Student: The target is ErpA, an iron-sulfur cluster insertion protein from Syntrophus. Its sequence is: MMILDVTEKADAAIRQFLENRTGSSTIRILRQNALGPGLAMVIDEPGEKDLTVTVRNIVFAINRDLLNKARPIRIDFVEYGGRKGFLLTSSLPTGGCG

The starting design is a 75-residue minibinder: SPPRRSPRELEEAFIPFARRVLERNPDGDSDRIADQLERWLAENGVLPSAELVERIGRGPPALEAMDDELERALQ

Structure prediction before any mutation:
Amino acid sequence: MMILDVTEKADAAIRQFLENRTGSSTIRILRQNALGPGLAMVIDEPGEKDLTVTVRNIVFAINRDLLNKARPIRIDFVEYGGRKGFLLTSSLPTGGCG
Amino acid sequence: SPPRRSPRELEEAFIPFARRVLERNPDGDSDRIADQLERWLAENGVLPSAELVERIGRGPPALEAMDDELERALQ
Repeated sequence: MMILDVTEKADAAIRQFLENRTGSSTIRILRQNALGPGLAMVIDEPGEKDLTVTVRNIVFAINRDLLNKARPIRIDFVEYGGRKGFLLTSSLPTGGCG
Repeated sequence: SPPRRSPRELEEAFIPFARRVLERNPDGDSDRIADQLERWLAENGVLPSAELVERIGRGPPALEAMDDELERALQ
């Protein structure tokens, strides 16, 4: 069972996003409210309490406590109103009423 | 190249920027707004989420709610 599932579309989109950068780049997964409901991805150095997970040679970092609450996390790349963007889904509560 | 902002600095900087974009586009061309937001996010190393752009496109009340959420989270 994978703790972090990255679709082929998301992998390709992340690689394209990273293509113009030099040196090592880690994708850090953060719990955010302003940069996206739930989880966001940011190019950053891992934090002291982060774990790293490598998926298809892309390195992801996420806080250990956050990972425990959010796993499994899925990263997809989807079309949204004529625009494409990332969609992160996880076990974090959504708070919805049906 | 300029120093990279921390995730906290990015959250604190994004809301005022997004508010300015909405103010400069009062008739609400959602594509123009989205282009500016996505460009800023990419320049700051943020991989843009489809949901983020939709939330801001709902207008100022959604932006104020995001600002309130940020103040409560503080991390």

What does the site look like?

Tutor: Target I14, F17, I27, M41 and F86 form a hydrophobic pocket, which holds binder L47. The loop carrying L47 makes backbone hydrogen bonds to the target's strands. The binder's helices meet target A34, L35 and Y80, and present acidic side chains to target R83. All structures and binding outcomes here are computer predictions, not measurements.

Student: The starting design is our first incumbent, the design to beat. What does P7Q/R58Q do in round one?

Tutor: Binder P7 rests against target L30 and D44, while binder R58 has no lasting contact. Predicted binding is essentially unchanged, so the incumbent stays. Q7 keeps only target L30, and Q58 remains uninvolved. The lost contacts seem to matter little here.

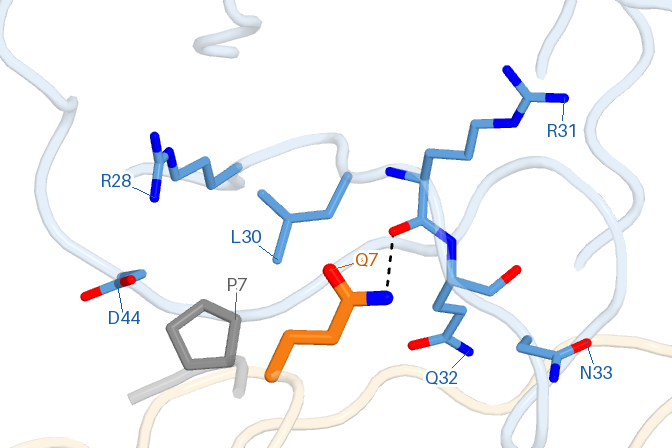
P7Q near target L30 and D44, with the old side chain gray, the new one orange and target residues blue. Here and below, any dashes link polar atoms that lie close in one sampled model; some don't hold up in repeat predictions, and the text doesn't count them.

Student: What about D31W/S49W?

Tutor: Binder D31 forms a salt bridge with target R83, and binder S49 grazes target L35, G36 and F86. The pair is predicted to destabilize the complex severely. No reliable pose emerges, so lost charge pairing and crowding by tryptophan are only possibilities.

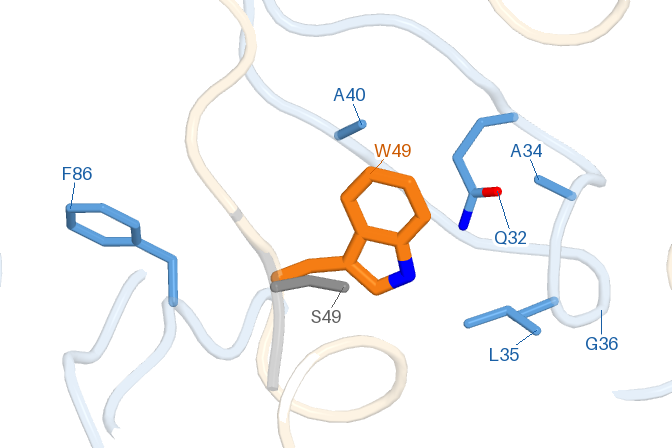
S49W beside target L35, G36 and F86.

Student: How does D31H/L47Y/L52I/Q75R fare?

Tutor: Besides D31's salt bridge and L47's pocket, this involves binder L52, which lies against target L35 and G36, and binder Q75, which has no steady partner. The variant is expected to be a far weaker binder and cannot be placed confidently. Burying tyrosine's hydroxyl may be costly, but any of the four mutations could contribute.

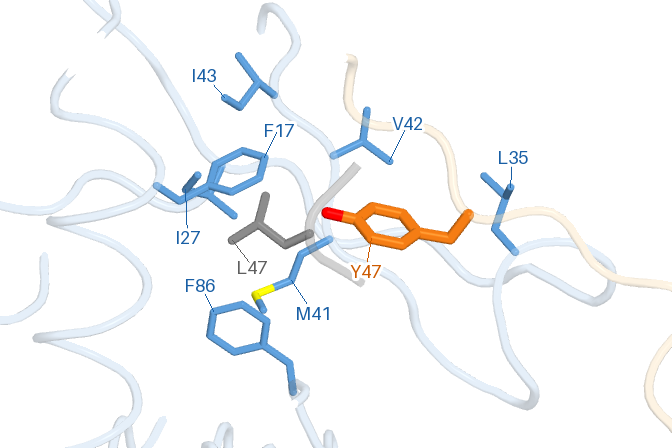
L47Y, overlaid on the earlier pose, among target F17, M41 and F86.

Student: And L47E/E54R?

Tutor: Binder L47 occupies the pocket, and binder E54 leans on target Y80. The predicted effect is strongly negative, with no trustworthy arrangement. A charged glutamate among greasy side chains is a likely cause, though E54R is not tested separately.

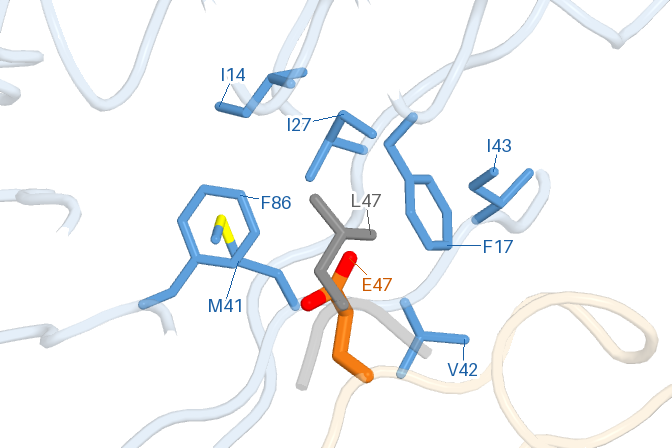
L47E, overlaid on the earlier pose, among target I14, F17 and M41.

Student: Round five brings F14I/A50I. What happens?

Tutor: Binder F14, in the first helix, touches target L35. Binder A50, in the third, touches target Y80 and G85 and bonds to the backbone of target F86. The predicted effect is neutral, and neither mutation is kept. Binder I14 retains its contact and I50 additionally reaches target V78, K84 and L87, but losses elsewhere, including binder E51 against target P37, may offset that.

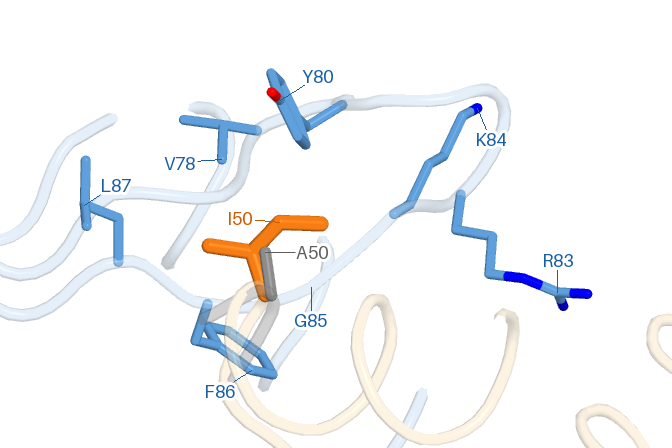
A50I near target V78, Y80, K84 and L87.

Student: What comes of R4Y/D35Y/L47W/E54M?

Tutor: Binder R4 skims target I43 through E45, binder D35 pairs with target R83, and binder L47 and E54 meet the pocket and target Y80, respectively. This set is predicted to diminish binding greatly, leaving the pose uncertain. Tryptophan may overfill the pocket, and removing an acid could add to the damage.

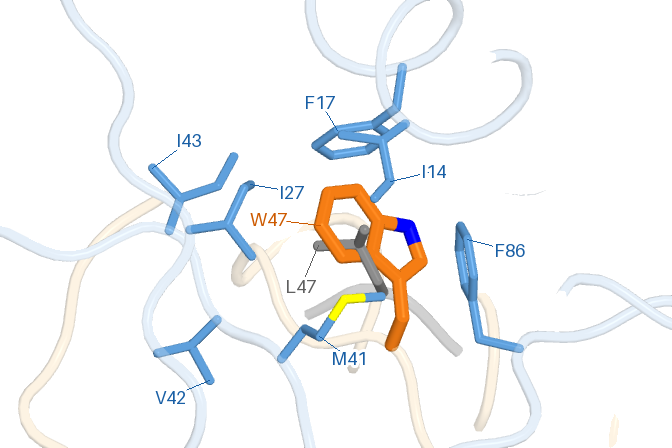
L47W with target F17, I27, M41 and F86.

Student: What about L47V/M66W?

Tutor: This couples the pocket residue with binder M66, which touches target A34 from the fourth helix. The variant is predicted to bind more weakly. V47 keeps the backbone bond to target M41 but no longer reaches target I14 or I27. W66 spreads along target N33 through P37 and adds hydrogen bonds. Plausibly, extra surface contact cannot repay an underfilled pocket.

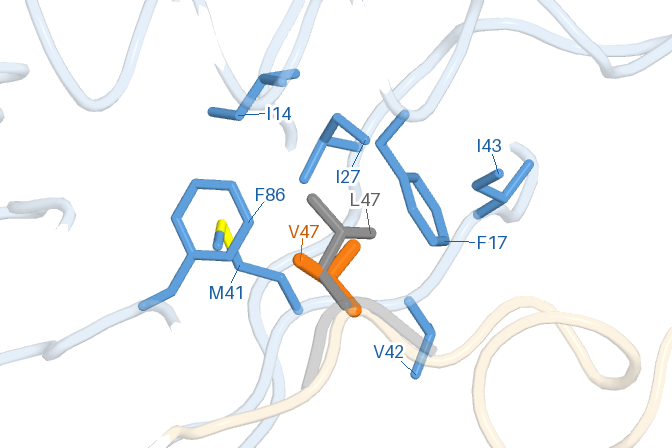
L47V with target I14, I27 and M41.

Student: And L52Y/E54Y?

Tutor: Both sit in the binder's third helix, L52 against target L35 and G36, and E54 against target Y80. Binding is predicted to stay about level, so the starting design remains the incumbent. Y52 adds target P37 and a hydrogen bond to target A34's backbone, while Y54 adds target G81. Neighboring binder A50 and E51 lose contacts, so the tyrosines may simply redistribute the packing.

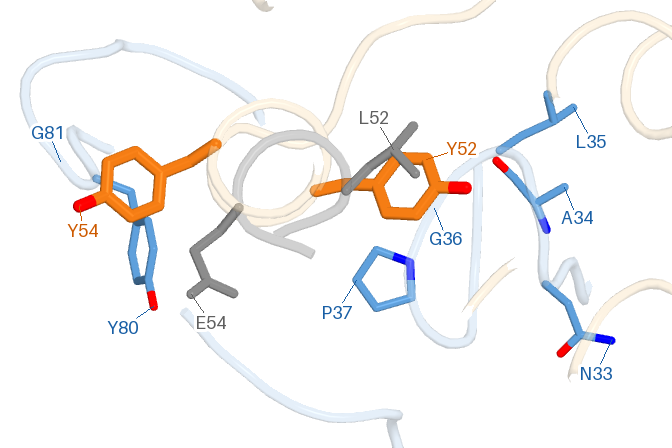
L52Y/E54Y near target A34, P37, Y80 and G81.

Student: Round nine is E11A/L47F/A50P/A65E. How does it compare?

Tutor: Binder E11 touches target Q32, A34 and L35 and bonds to target N33's backbone. Binder L47 sits in the pocket, A50 meets target Y80, G85 and F86, and binder A65 has no regular contact. The combination is predicted to bind far more tightly and becomes the incumbent.

F47 keeps leucine's contacts and adds target I43, while binder P48 settles against target F17 and F86, and binder E69 gains a hydrogen bond to target N33. A11 and P50 give up their positions' hydrogen bonds, and E65 stays clear. A nonpolar ring filling the pocket more completely is an attractive explanation, but no variant isolates it.

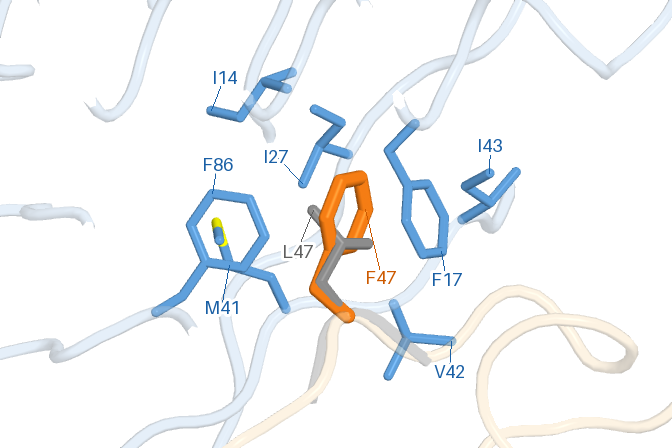
L47F among target I14, F17, I27, M41, I43 and F86.

Student: From that design, what does D35Y/A42W/F47Y/L52M do?

Tutor: Binder D35 pairs with target R83, binder A42 meets target F17 and R21, F47 fills the pocket, and binder L52 covers target A34 through G36. The predicted effect is heavily negative, with no dependable pose. A buried hydroxyl, crowding by tryptophan and a missing salt bridge are all candidates.

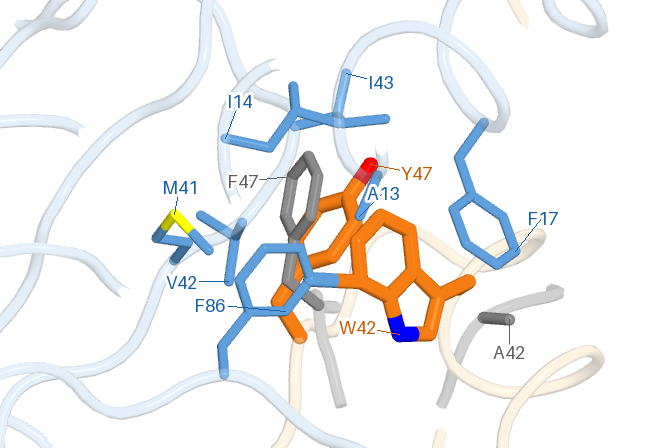
A42W/F47Y near target I14, F17 and M41.

Student: What about L10T/L70I?

Tutor: Binder L10, in the first helix, presses on target L35, while binder L70, in the fourth, just brushes target Q32. The pair is predicted to diminish binding sharply. T10 loses its contact, I70 meets target N33 and A34, and binder E51, L52 and M66 each shed some packing. Both new residues branch close to the backbone, which helices tend to disfavor, so they may unsettle the fold facing this target loop.

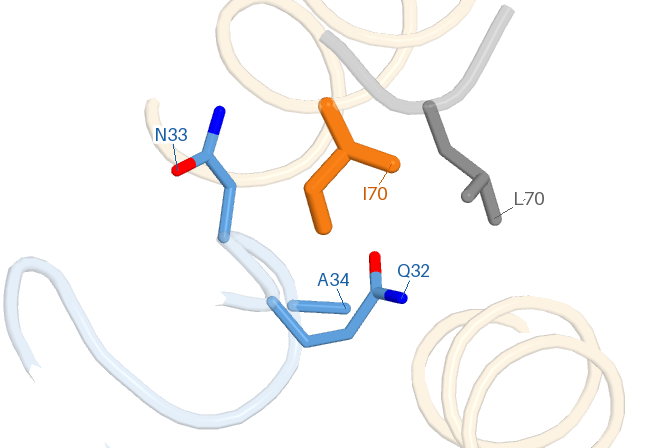
L70I beside target Q32, N33 and A34.

Student: How does D35N/L41R/E43R/E69N do?

Tutor: Binder D35 pairs with target R83, and binder E69 bonds to target N33. Binder L41 and E43 lightly touch target L35 and R21, respectively. This is expected to be a much weaker binder, and its placement is unresolved. Removing three acids and adding two arginines probably suits a site bearing arginines poorly.

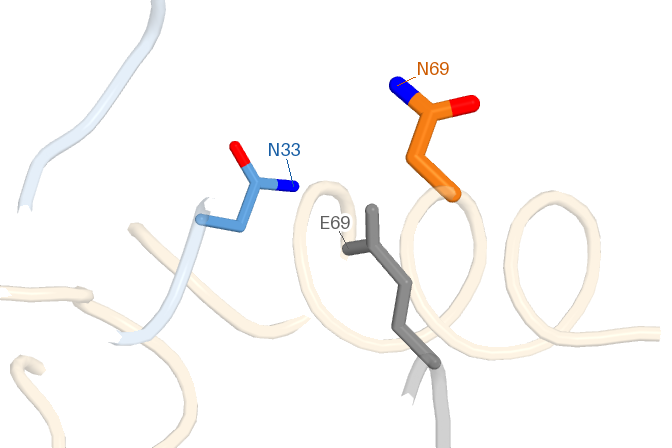
E69N, overlaid on the earlier pose, beside target N33.

Student: And F14Y/I15L/F47Y/L70S?

Tutor: Binder I15 contacts target A34, which binder F14 only grazes. F47 holds the pocket, and binder L70 is near target Q32. The mutations are predicted to destabilize the complex greatly, and no clear pose results. Every variant with tyrosine at binder position 47 fares this way, which casts suspicion on the hydroxyl, although other mutations always accompany it.

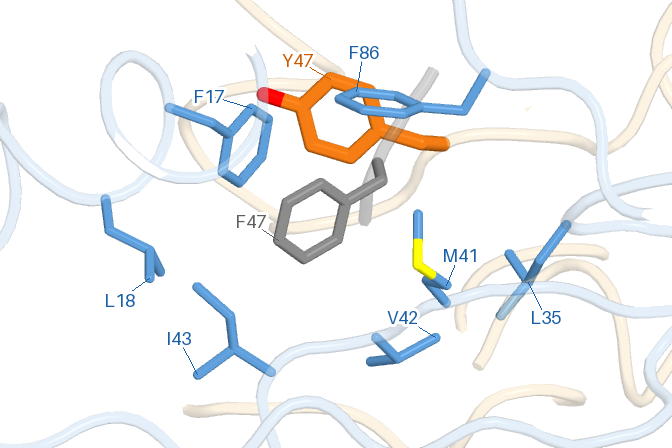
F47Y, overlaid on the earlier pose, among target F17, L18, M41 and F86.

Student: Round fourteen is P16A/E54A. What is the result?

Tutor: Binder P16 lies in the first helix without a steady target contact, and binder E54 rests on target Y80. The pair is predicted to boost binding and joins the incumbent. A16 stays off the interface, and A54 still touches Y80. Binder R4 gains a bond to target E45's backbone and binder P50 gains target R83 and K84, although binder E69 loses its hydrogen bond. Alanine may steady the helices, particularly where it replaces proline, but the two contributions cannot be separated.

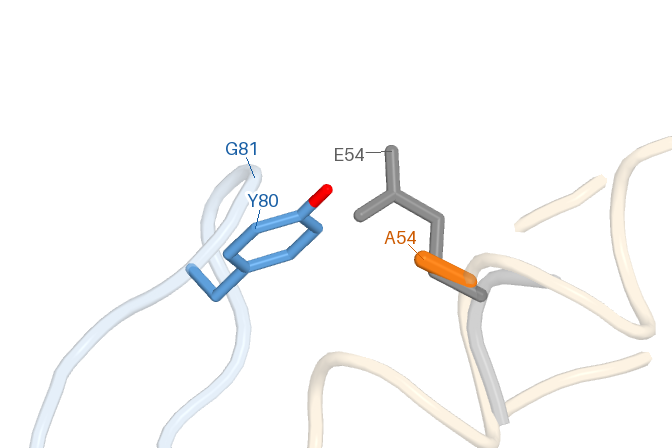
E54A beside target Y80 and G81.

Student: What does P7Q/R58Q do on this incumbent?

Tutor: Binder P7 now touches target L30 and Q32, and binder R58 faintly contacts target G98. This time the variant is predicted to bind more weakly. Q7 keeps L30 and bonds to target R31's backbone, while Q58 has no stable partner. Binder L10 and A11 lose target L35 and Q32, respectively, so the first helix may shift. Mutations that are neutral in one background can carry a cost in another.

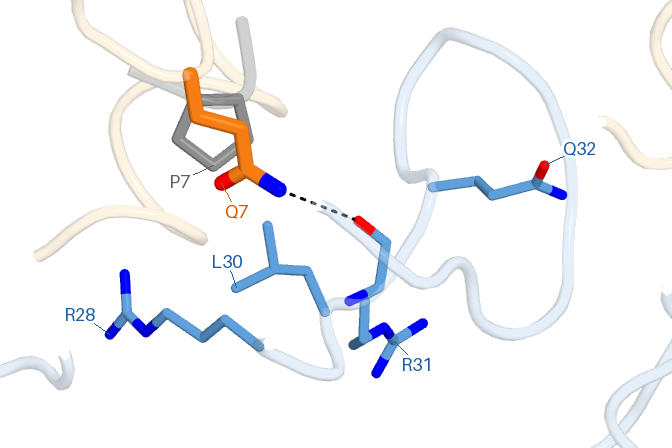
P7Q near target L30, R31 and Q32.

Student: What about R5W/P48Y/A54F/E65S?

Tutor: Binder R5 hydrogen-bonds with target R28, I43 and D44. Binder P48 nestles against target F17 and F86, binder A54 meets target Y80, and binder E65 is unengaged. The predicted effect is strongly negative, with no credible pose to inspect. Three new aromatic side chains may crowd the interface, and losing proline may loosen the pocket-binding loop.

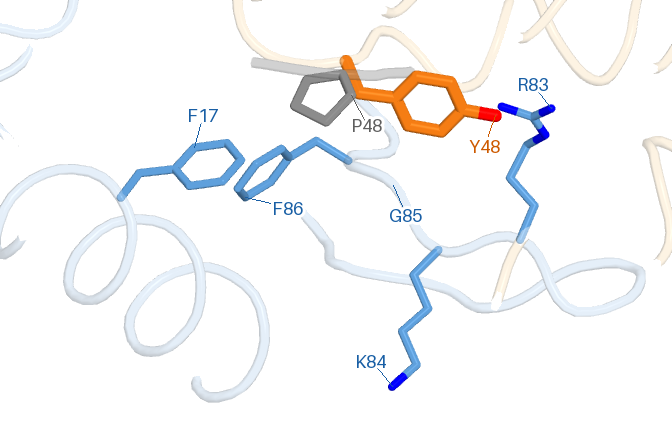
P48Y near target F17, G85 and F86.

Student: And F14M/E38Y?

Tutor: Binder F14 touches target L35, and binder E38 forms a salt bridge with target R83. Predicted binding is about the same, so the incumbent stands. M14 keeps L35, and Y38 bonds to target K84's backbone. Binder D35 also loses its salt bridge, but new contacts from binder S30 and V53 to R83 may compensate.

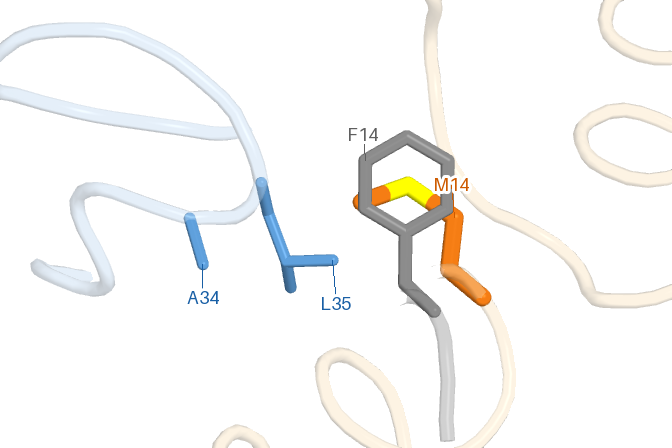
F14M beside target A34 and L35.

Student: Which design comes out best overall?

Tutor: The one carrying E11A/P16A/L47F/A50P/E54A/A65E. Its interface is modelled with confidence, and it is expected to be a far stronger binder than the start: SPPRRSPRELAEAFIAFARRVLERNPDGDSDRIADQLERWLAENGVFPSPELVARIGRGPPALEEMDDELERALQ

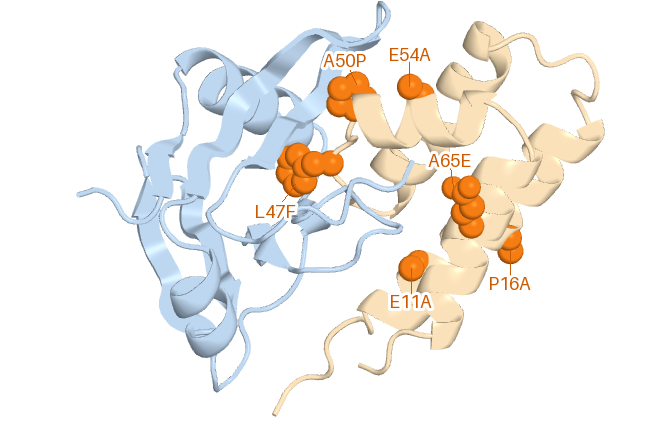
The whole final complex, with the target pale blue, the binder pale orange and side chains that differ from the start as orange spheres.

Student: So what does this target want from a binder?

Tutor: The predictions favor a substantial nonpolar side chain at binder position 47, with phenylalanine in the best design, in a loop where positions 45, 47 and 48 bond to the target's backbone. They favor hydrophobic packing from binder positions 7, 10, 11, 14, 52 and 66 along target L30 through L35, and accommodate compact P50 and A54 beside target Y80. Binder acids at 31, 35 and 38 surround target R83, though not every salt bridge appears essential.

They argue against charged, hydroxyl-bearing, undersized or oversized residues at 47, against piling bulk around that loop, and against making the second helix more positive. Since every round combines mutations, these preferences remain inferences, and added contacts alone do not ensure tighter predicted binding.